# Stepwise mutation of a nanobody against glutaredoxin

The target was glutaredoxin from Gammaproteobacteria.

Target sequence: MARKIKIYSTASCPRCDKSKQLLTKWGISYHEVRVDQSQKGLKEMMKRTNNARSVPQIFLGDDHIGGLDELTEAHMDGDLDGIS

Starting nanobody, numbered sequentially: EVQLVESGGGVVQPGGSLRLSCAASGFSIRNAILYWYRQAAGIERELIASISTGGTTGYVDSVKGRFTISRDNSENTMYLQMNSLRAEDTGLYYCTALEIVVDPNGNTYLFIYWGQGTLVTVSS

Backbone model:
């Protein structure tokens, strides 16, 4: 089963915007959870990240990639190969 | 020191109205998403209304058409107008702010603030 990218984000978040732009540029689909529009989404992010208080937070399946820098590194390292 | 202070709760008859206020200090609500929660006895708090920084509102179905959330950024205060009150609206009403702060490097941080609540009782 192909693993999916999930990004936790808010409006007015430059690094969220760049992360989404890069994923689109690379042809990688993602599911966005706007934690500023969903308390369920905010609780989910905090639980999965051990109470992180920043966005973006990016996951590949159950694996926590991190934010923009870590996403960029994962792409450069080939860790995102084979996902769509 | 950040504070959110609710006021305007009280006892009201079914079909009546109340207006709750939430005064913020220690931060500007301009960059915060604001929420009202309510908590009935023995139940988890539930989100009932939200208003974005740009004024876009959201409501749970049980309050749509009866409750109106609003914000006044110049007075650093948000409101909940509650009309057509019912017995099931009884509970402790909390305001909440999600402040979004972007640092000079573009890192985006979330701060969550809660008020202490104001009691609304709807009884005949």
């Amino acid at each position: 089963m192909a693993r999916k990218i999930k990004i936790y984000s808010t409006a007015s978040c430059p690094r969220c915007d760049k992360s989404k732009q890069l994923l689109t540029k690379w042809g990688i689909s993602y599911h966005e959870v706007r934690v500023d529009q969903s308390q369920k989404g905010l609780k989910e992010m905090m639980k999965r990240t051990n109470n992180a208080r920043s966005v973006p937070q990016i996951f590949l399946g159950d694996d926590h990639i991190g934010g923009l820098d870590e996403l960029t590194e994962a792409h450069m390292d080939g860790d995102l190969d084979g996902i769509s | 020191e950040v504070q959110l202070v609710e006021s305007g709760g009280g006892v009201v008859q079914p079909g009546g109205s109340l207006r709750l206020s939430c005064a913020a200090s220690g931060f500007s609500i301009r960059n915060a998403i604001l929420y009202w929660y309510r908590q009935a006895a023995g139940i988890e708090r539930e989100l009932i209304a939200s208003i974005s920084t740009g004024g876009t509102t959201g409501y749970v179905d049980s309050v749509k058409g009866r409750f109106t959330i609003s914000r006044d950024n110049s007075e650093n205060t948000m409101y909940l107008q509650m009309n057509s009150l019912r017995a099931e609206d009884t509970g402790l009403y909390y305001c909440t702010a999600l402040e979004i702060v972007v640092d000079p490097n573009g890192n985006t941080y979330l701060f969550i603030y809660w008020g202490q609540g104001t009691l609304v009782t709807v009884s005949s």

All structures were computed rather than measured, and every binding outcome is a prediction based on a modelled interface.

## Step 1: N107Y

Binder N107, in CDR3, hydrogen-bonded to target R15 and lay against it. Predicted binding was essentially unchanged by N107Y, so the starting design remained the incumbent. Tyrosine kept the packing without the hydrogen bond, suggesting that this bond was dispensable.

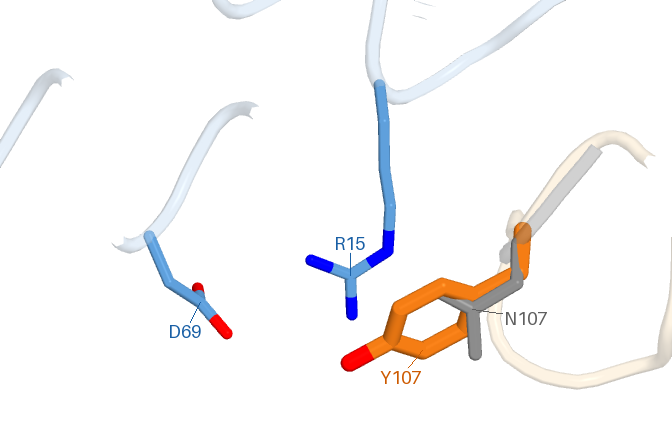
N107Y beside target R15 and D69, with the old side chain gray, the new one orange and target residues blue. Only one of the repeated predictions is pictured each time, with dashes for its possible hydrogen bonds; a bond that most other predictions lack is treated as absent in the text.

## Step 2: Y109S

Y109S removed a CDR3 ring that rested on target S54. The mutation was predicted to be tolerated but was not retained. Serine only grazed target R53 and S54, so the ring's packing probably contributed little.

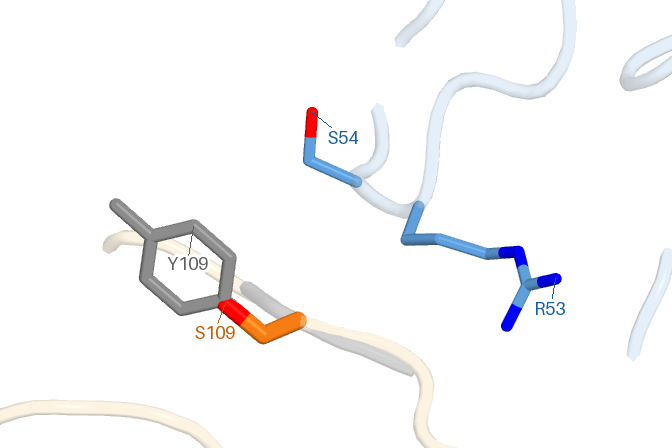
Y109S with target R53 and S54.

## Step 3: I33H

In CDR1, I33H replaced an isoleucine touching target D36. The calculation showed no clear preference, and the incumbent stood. Histidine still met D36 and binder I112 reached target L42, but a polar ring beside the carboxylate apparently offered no advantage.

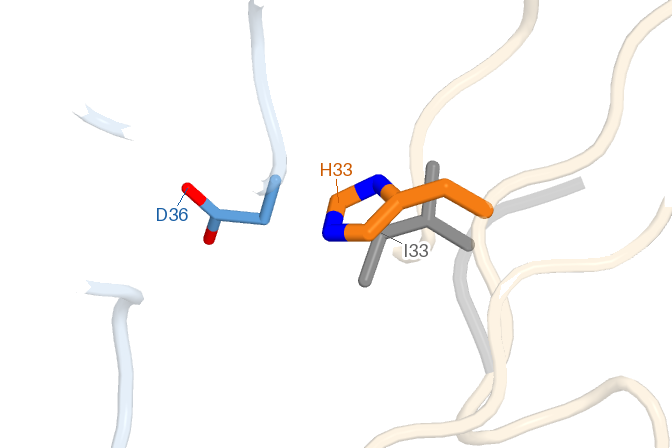
I33H next to target D36.

## Step 4: V102T

V102T introduced a hydroxyl where CDR3 contacted target P14. Predicted binding was stronger, and this variant became the incumbent. Threonine preserved the proline contact and hydrogen-bonded to the backbone of target S12. Being close to valine in shape, it probably added the bond without disturbing the fit.

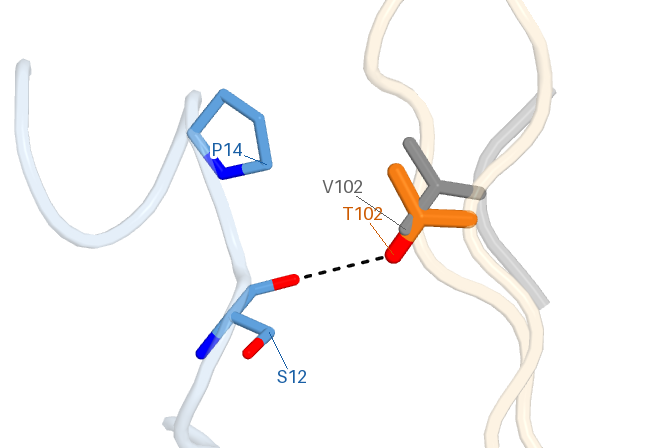
V102T with target S12 and P14.

## Step 5: L110Y

L110Y enlarged a CDR3 residue that packed against target R53 and shared a backbone hydrogen bond with it. The modelled interaction weakened, and leucine was kept. Tyrosine preserved both interactions, reached target L42, M45, M46 and A52, and bonded to the A52 backbone, while binder I100 met target D36. These added contacts did not explain the loss, although accommodating the ring may have carried a cost.

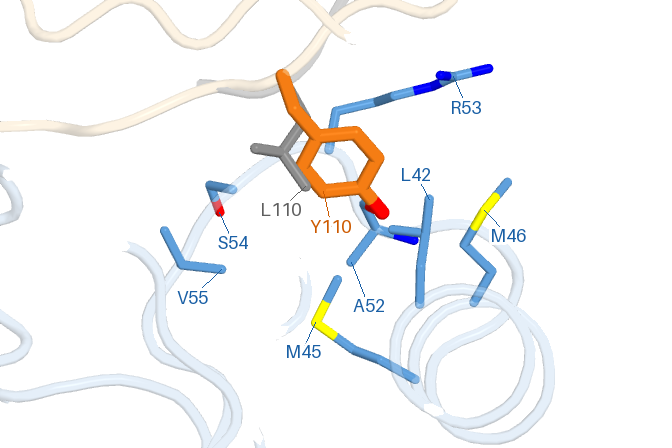
L110Y among target L42, M45, M46, A52 and R53.

## Step 6: I100F

I100F placed an aromatic ring where CDR3 lay against target T10. It was disfavored by the calculation and discarded. Phenylalanine touched target T10 and D36, but target Q39 lost its hydrogen bond to binder Y37 and its packing with binder L47. The ring may have shifted the nanobody enough to loosen these framework contacts.

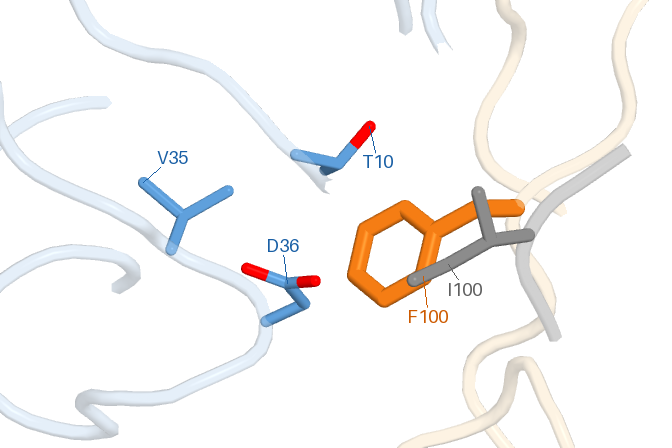
I100F near target T10, V35 and D36.

## Step 7: T108W

Binder T108, in CDR3, sat against target C13 and V55, its backbone hydrogen-bonded to that of V55. T108W was predicted to be severely damaging and was rejected. The variant could not be placed reliably on the target, leaving its contacts unknown. Tryptophan was plausibly too large for the site.

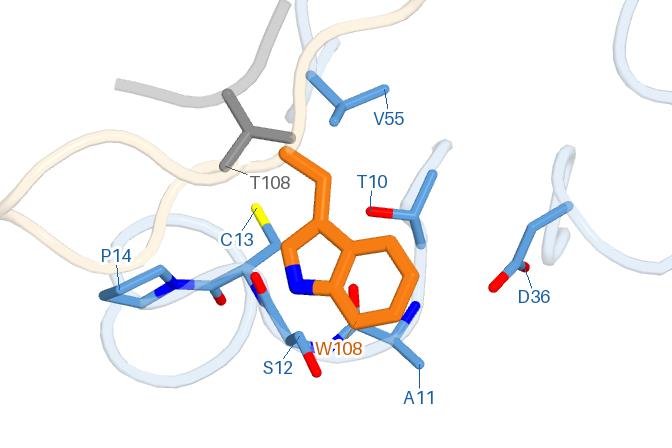
T108W overlaid on the incumbent's pose, near target T10, C13, P14 and V55.

## Step 8: L98I

L98I moved the branch point of a CDR3 side chain touching target L42. The modelled interaction held steady, and the incumbent was unchanged. Isoleucine maintained the contact and binder I112 gained one with target R53, suggesting that either aliphatic shape could serve here.

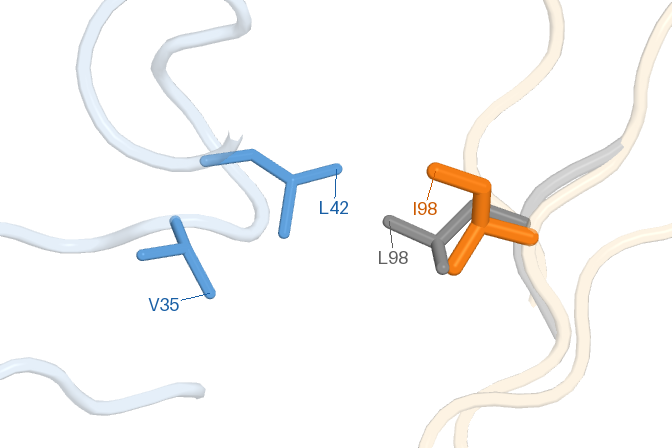
L98I beside target V35 and L42.

## Step 9: T108Q

T108Q put a longer polar side chain at the CDR3 position contacting target C13 and V55. It was computed to be unfavorable and was dropped. Glutamine kept the original interactions and hydrogen-bonded to target T10 and the S12 backbone. However, binder I100 lost target T10, and binder T102 lost both target S12 and P14. Glutamine seemingly gained its bonds at its neighbors' expense.

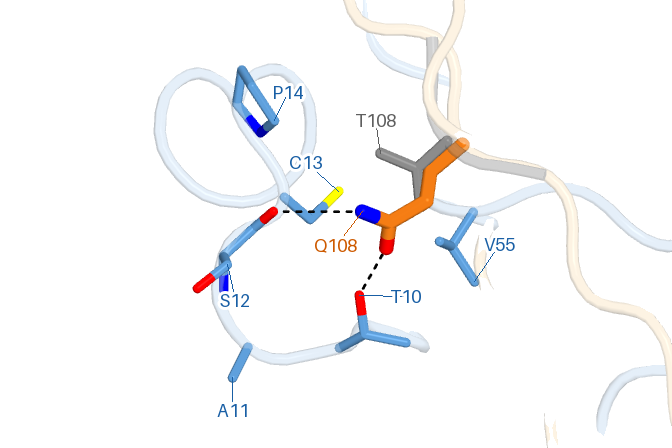
T108Q with target T10, S12, C13 and V55.

## Step 10: N107R

N107R gave a positive charge to the CDR3 position that bonded to and leaned on target R15. Predicted binding stayed about level, so asparagine remained. Arginine formed a salt bridge with target D69 while still lying against the positive R15, and the attraction and repulsion may have cancelled.

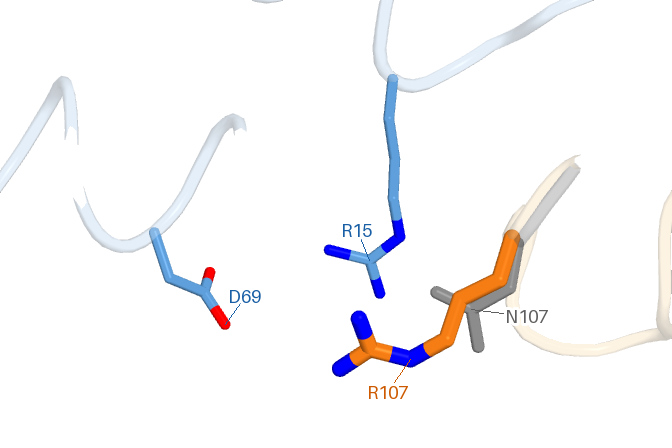
N107R with target R15 and D69.

## Step 11: I100H

I100H exchanged the CDR3 isoleucine on target T10 for a polar ring. Weaker predicted binding left the incumbent in place. Histidine kept that contact and bonded to the backbone of target A11, while binder Y37 and I112 gained packing with target Q39 and L42, respectively. The contacts did not account for the decline, but as with phenylalanine, a flat ring may have fitted poorly.

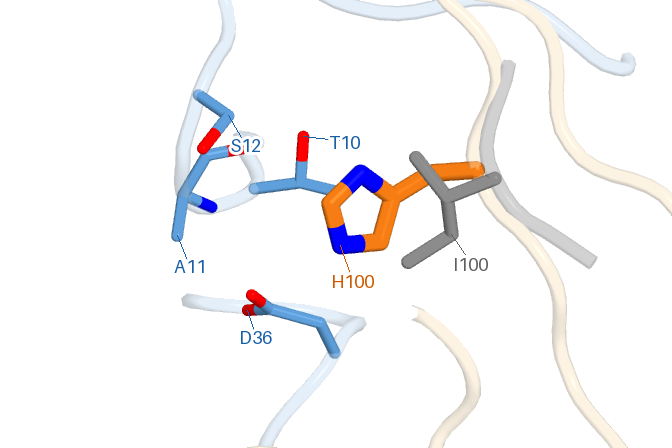
I100H near target T10, A11, S12 and D36.

## Step 12: G58N

G58N added a side chain at a CDR2 position with no persistent target contact. The calculation favored it, and it joined V102T in the incumbent. Asparagine made no lasting contact either, so the interface offered no direct explanation. Replacing a flexible glycine might have steadied the nanobody's local backbone.

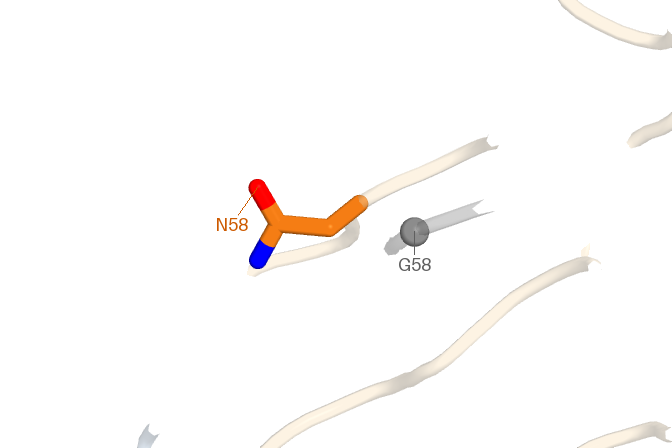
G58N, with no target residue near enough to be drawn.

## Step 13: G106D

Binder G106, in CDR3, only brushed target P14 and R15. G106D was computed to be roughly neutral and was not adopted. The new residue packed against P14 and bonded to R15 through its own backbone. No salt bridge appeared, which may explain why the negative charge brought no benefit.

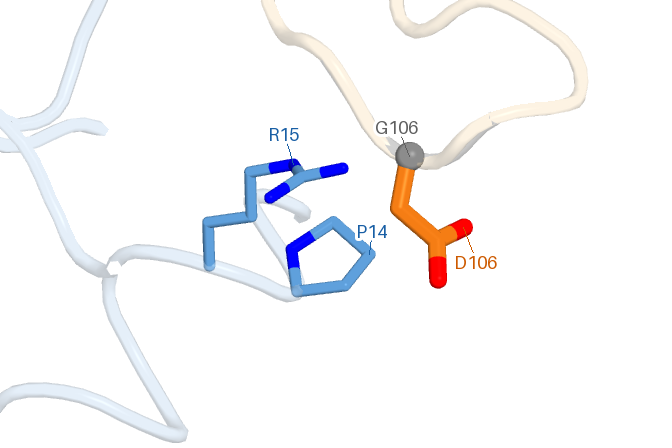
G106D beside target P14 and R15.

## Step 14: I100M

I100M substituted a flexible, unbranched chain for the CDR3 isoleucine contacting target T10. The modelled interaction became much weaker, and the mutation was rejected. Methionine touched target T10 and D36, and binder N107 gained packing with target R15, none of which explained so large a loss. Together with the ring substitutions, this suggested a need for isoleucine's compact, β-branched shape.

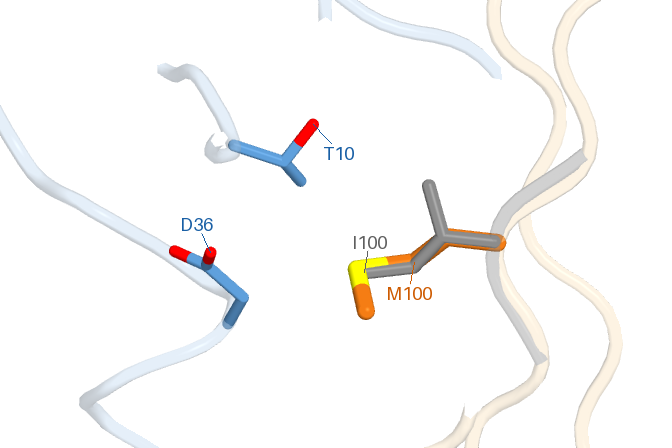
I100M with target T10 and D36.

## Step 15: Y109F

Y109F removed the hydroxyl from the CDR3 ring lying on target S54. It made little difference to predicted binding, and tyrosine stayed. Phenylalanine retained the contact. Given the similar result with serine, neither hydroxyl nor ring appeared essential.

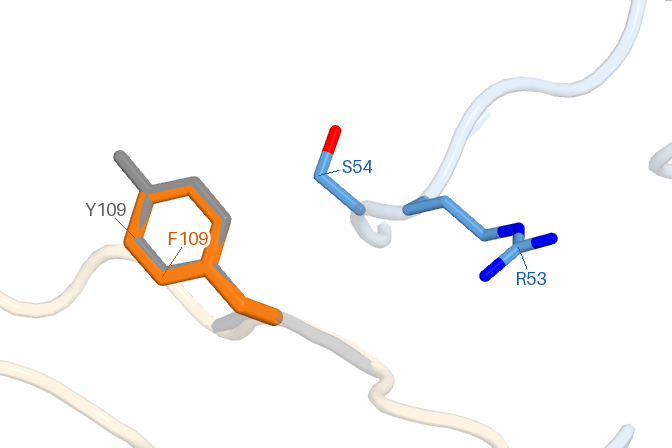
Y109F next to target R53 and S54.

## Step 16: T108L

T108L introduced a larger aliphatic residue where CDR3 met target C13 and paired with the V55 backbone. It was strongly disfavored by the calculation, so threonine was kept. No dependable bound arrangement emerged from which to read contacts. Tryptophan, glutamine and leucine are all larger than threonine and lack its β-branch and hydroxyl, so any of these differences could have mattered.

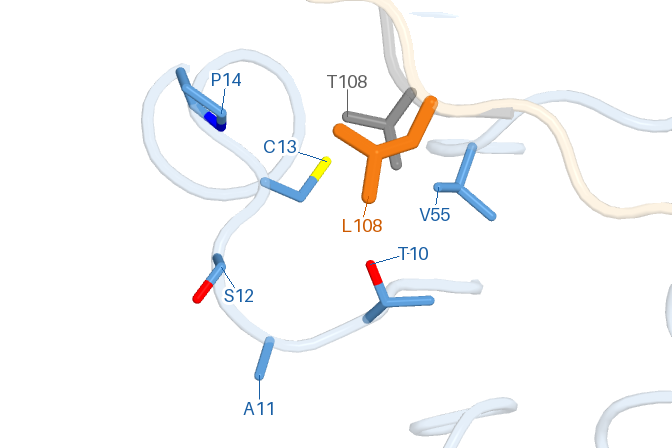
T108L superimposed on the incumbent's pose, near target T10, C13, P14 and V55.

## Step 17: G106E

G106E placed a long acidic side chain at the CDR3 glycine that skimmed target P14 and R15. It was predicted to be tolerated, without displacing the incumbent. Like aspartate, glutamate rested on P14 and used its backbone to bond to R15. The extra reach apparently produced no useful charge pairing.

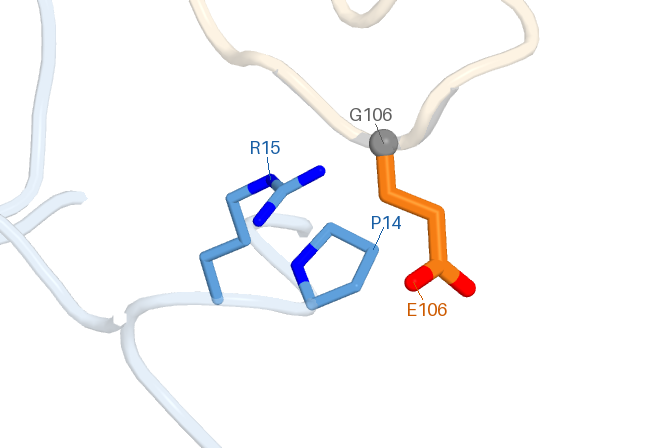
G106E near target P14 and R15.

## Step 18: I33V

I33V shortened the CDR1 side chain lying against target D36. The mutation was predicted to be advantageous and was carried forward. Valine touched the same residue, so the contacts left the gain unexplained. Since histidine had been neutral, a smaller side chain may simply have sat more comfortably beside the aspartate.

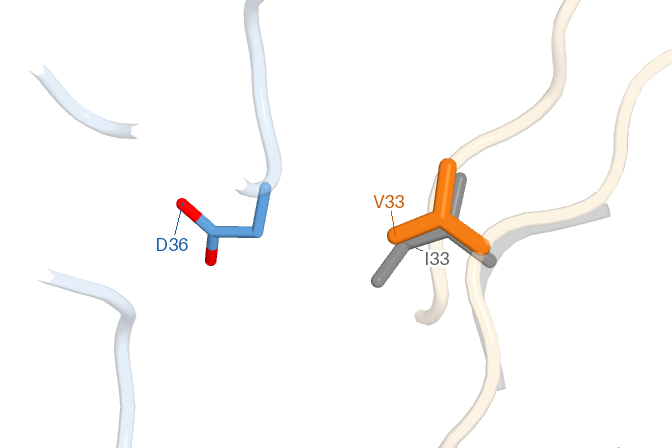
I33V beside target D36.

## The best design and what the predictions favored

The best design combined I33V, G58N and V102T. Its predicted binding was much stronger than that of the starting nanobody, and its interface was modelled with confidence.

Final sequence: EVQLVESGGGVVQPGGSLRLSCAASGFSIRNAVLYWYRQAAGIERELIASISTGGTTNYVDSVKGRFTISRDNSENTMYLQMNSLRAEDTGLYYCTALEIVTDPNGNTYLFIYWGQGTLVTVSS

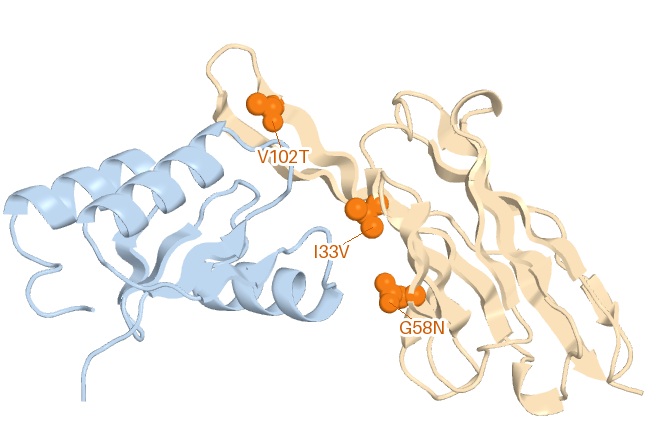
The final complex, with the target pale blue, the binder pale orange and the I33V, G58N and V102T side chains as orange spheres.

CDR3 carried most of the modelled interface. Binder T108 and L110 paired with the backbones of target V55 and R53, respectively, and binder I100 lay against target T10 and D36. The predictions favored keeping all three, along with threonine at 102, whose hydroxyl could reach the target S12 backbone. Outside CDR3, they favored a small aliphatic valine at 33 against target D36 and, for unclear reasons, asparagine at 58.

Binder Y35, Y37 and L47 met target Q39, and binder I112 met target M46, but these positions were not varied. Binder position 98 accepted leucine or isoleucine against target L42, and positions 106, 107 and 109 tolerated every substitution tried without clear benefit.

The calculations argued against larger residues at binder position 108, rings or methionine at 100, and tyrosine at 110. Several of these added contacts yet weakened predicted binding, so the target appeared to prefer compact, branched side chains at these positions over added bulk.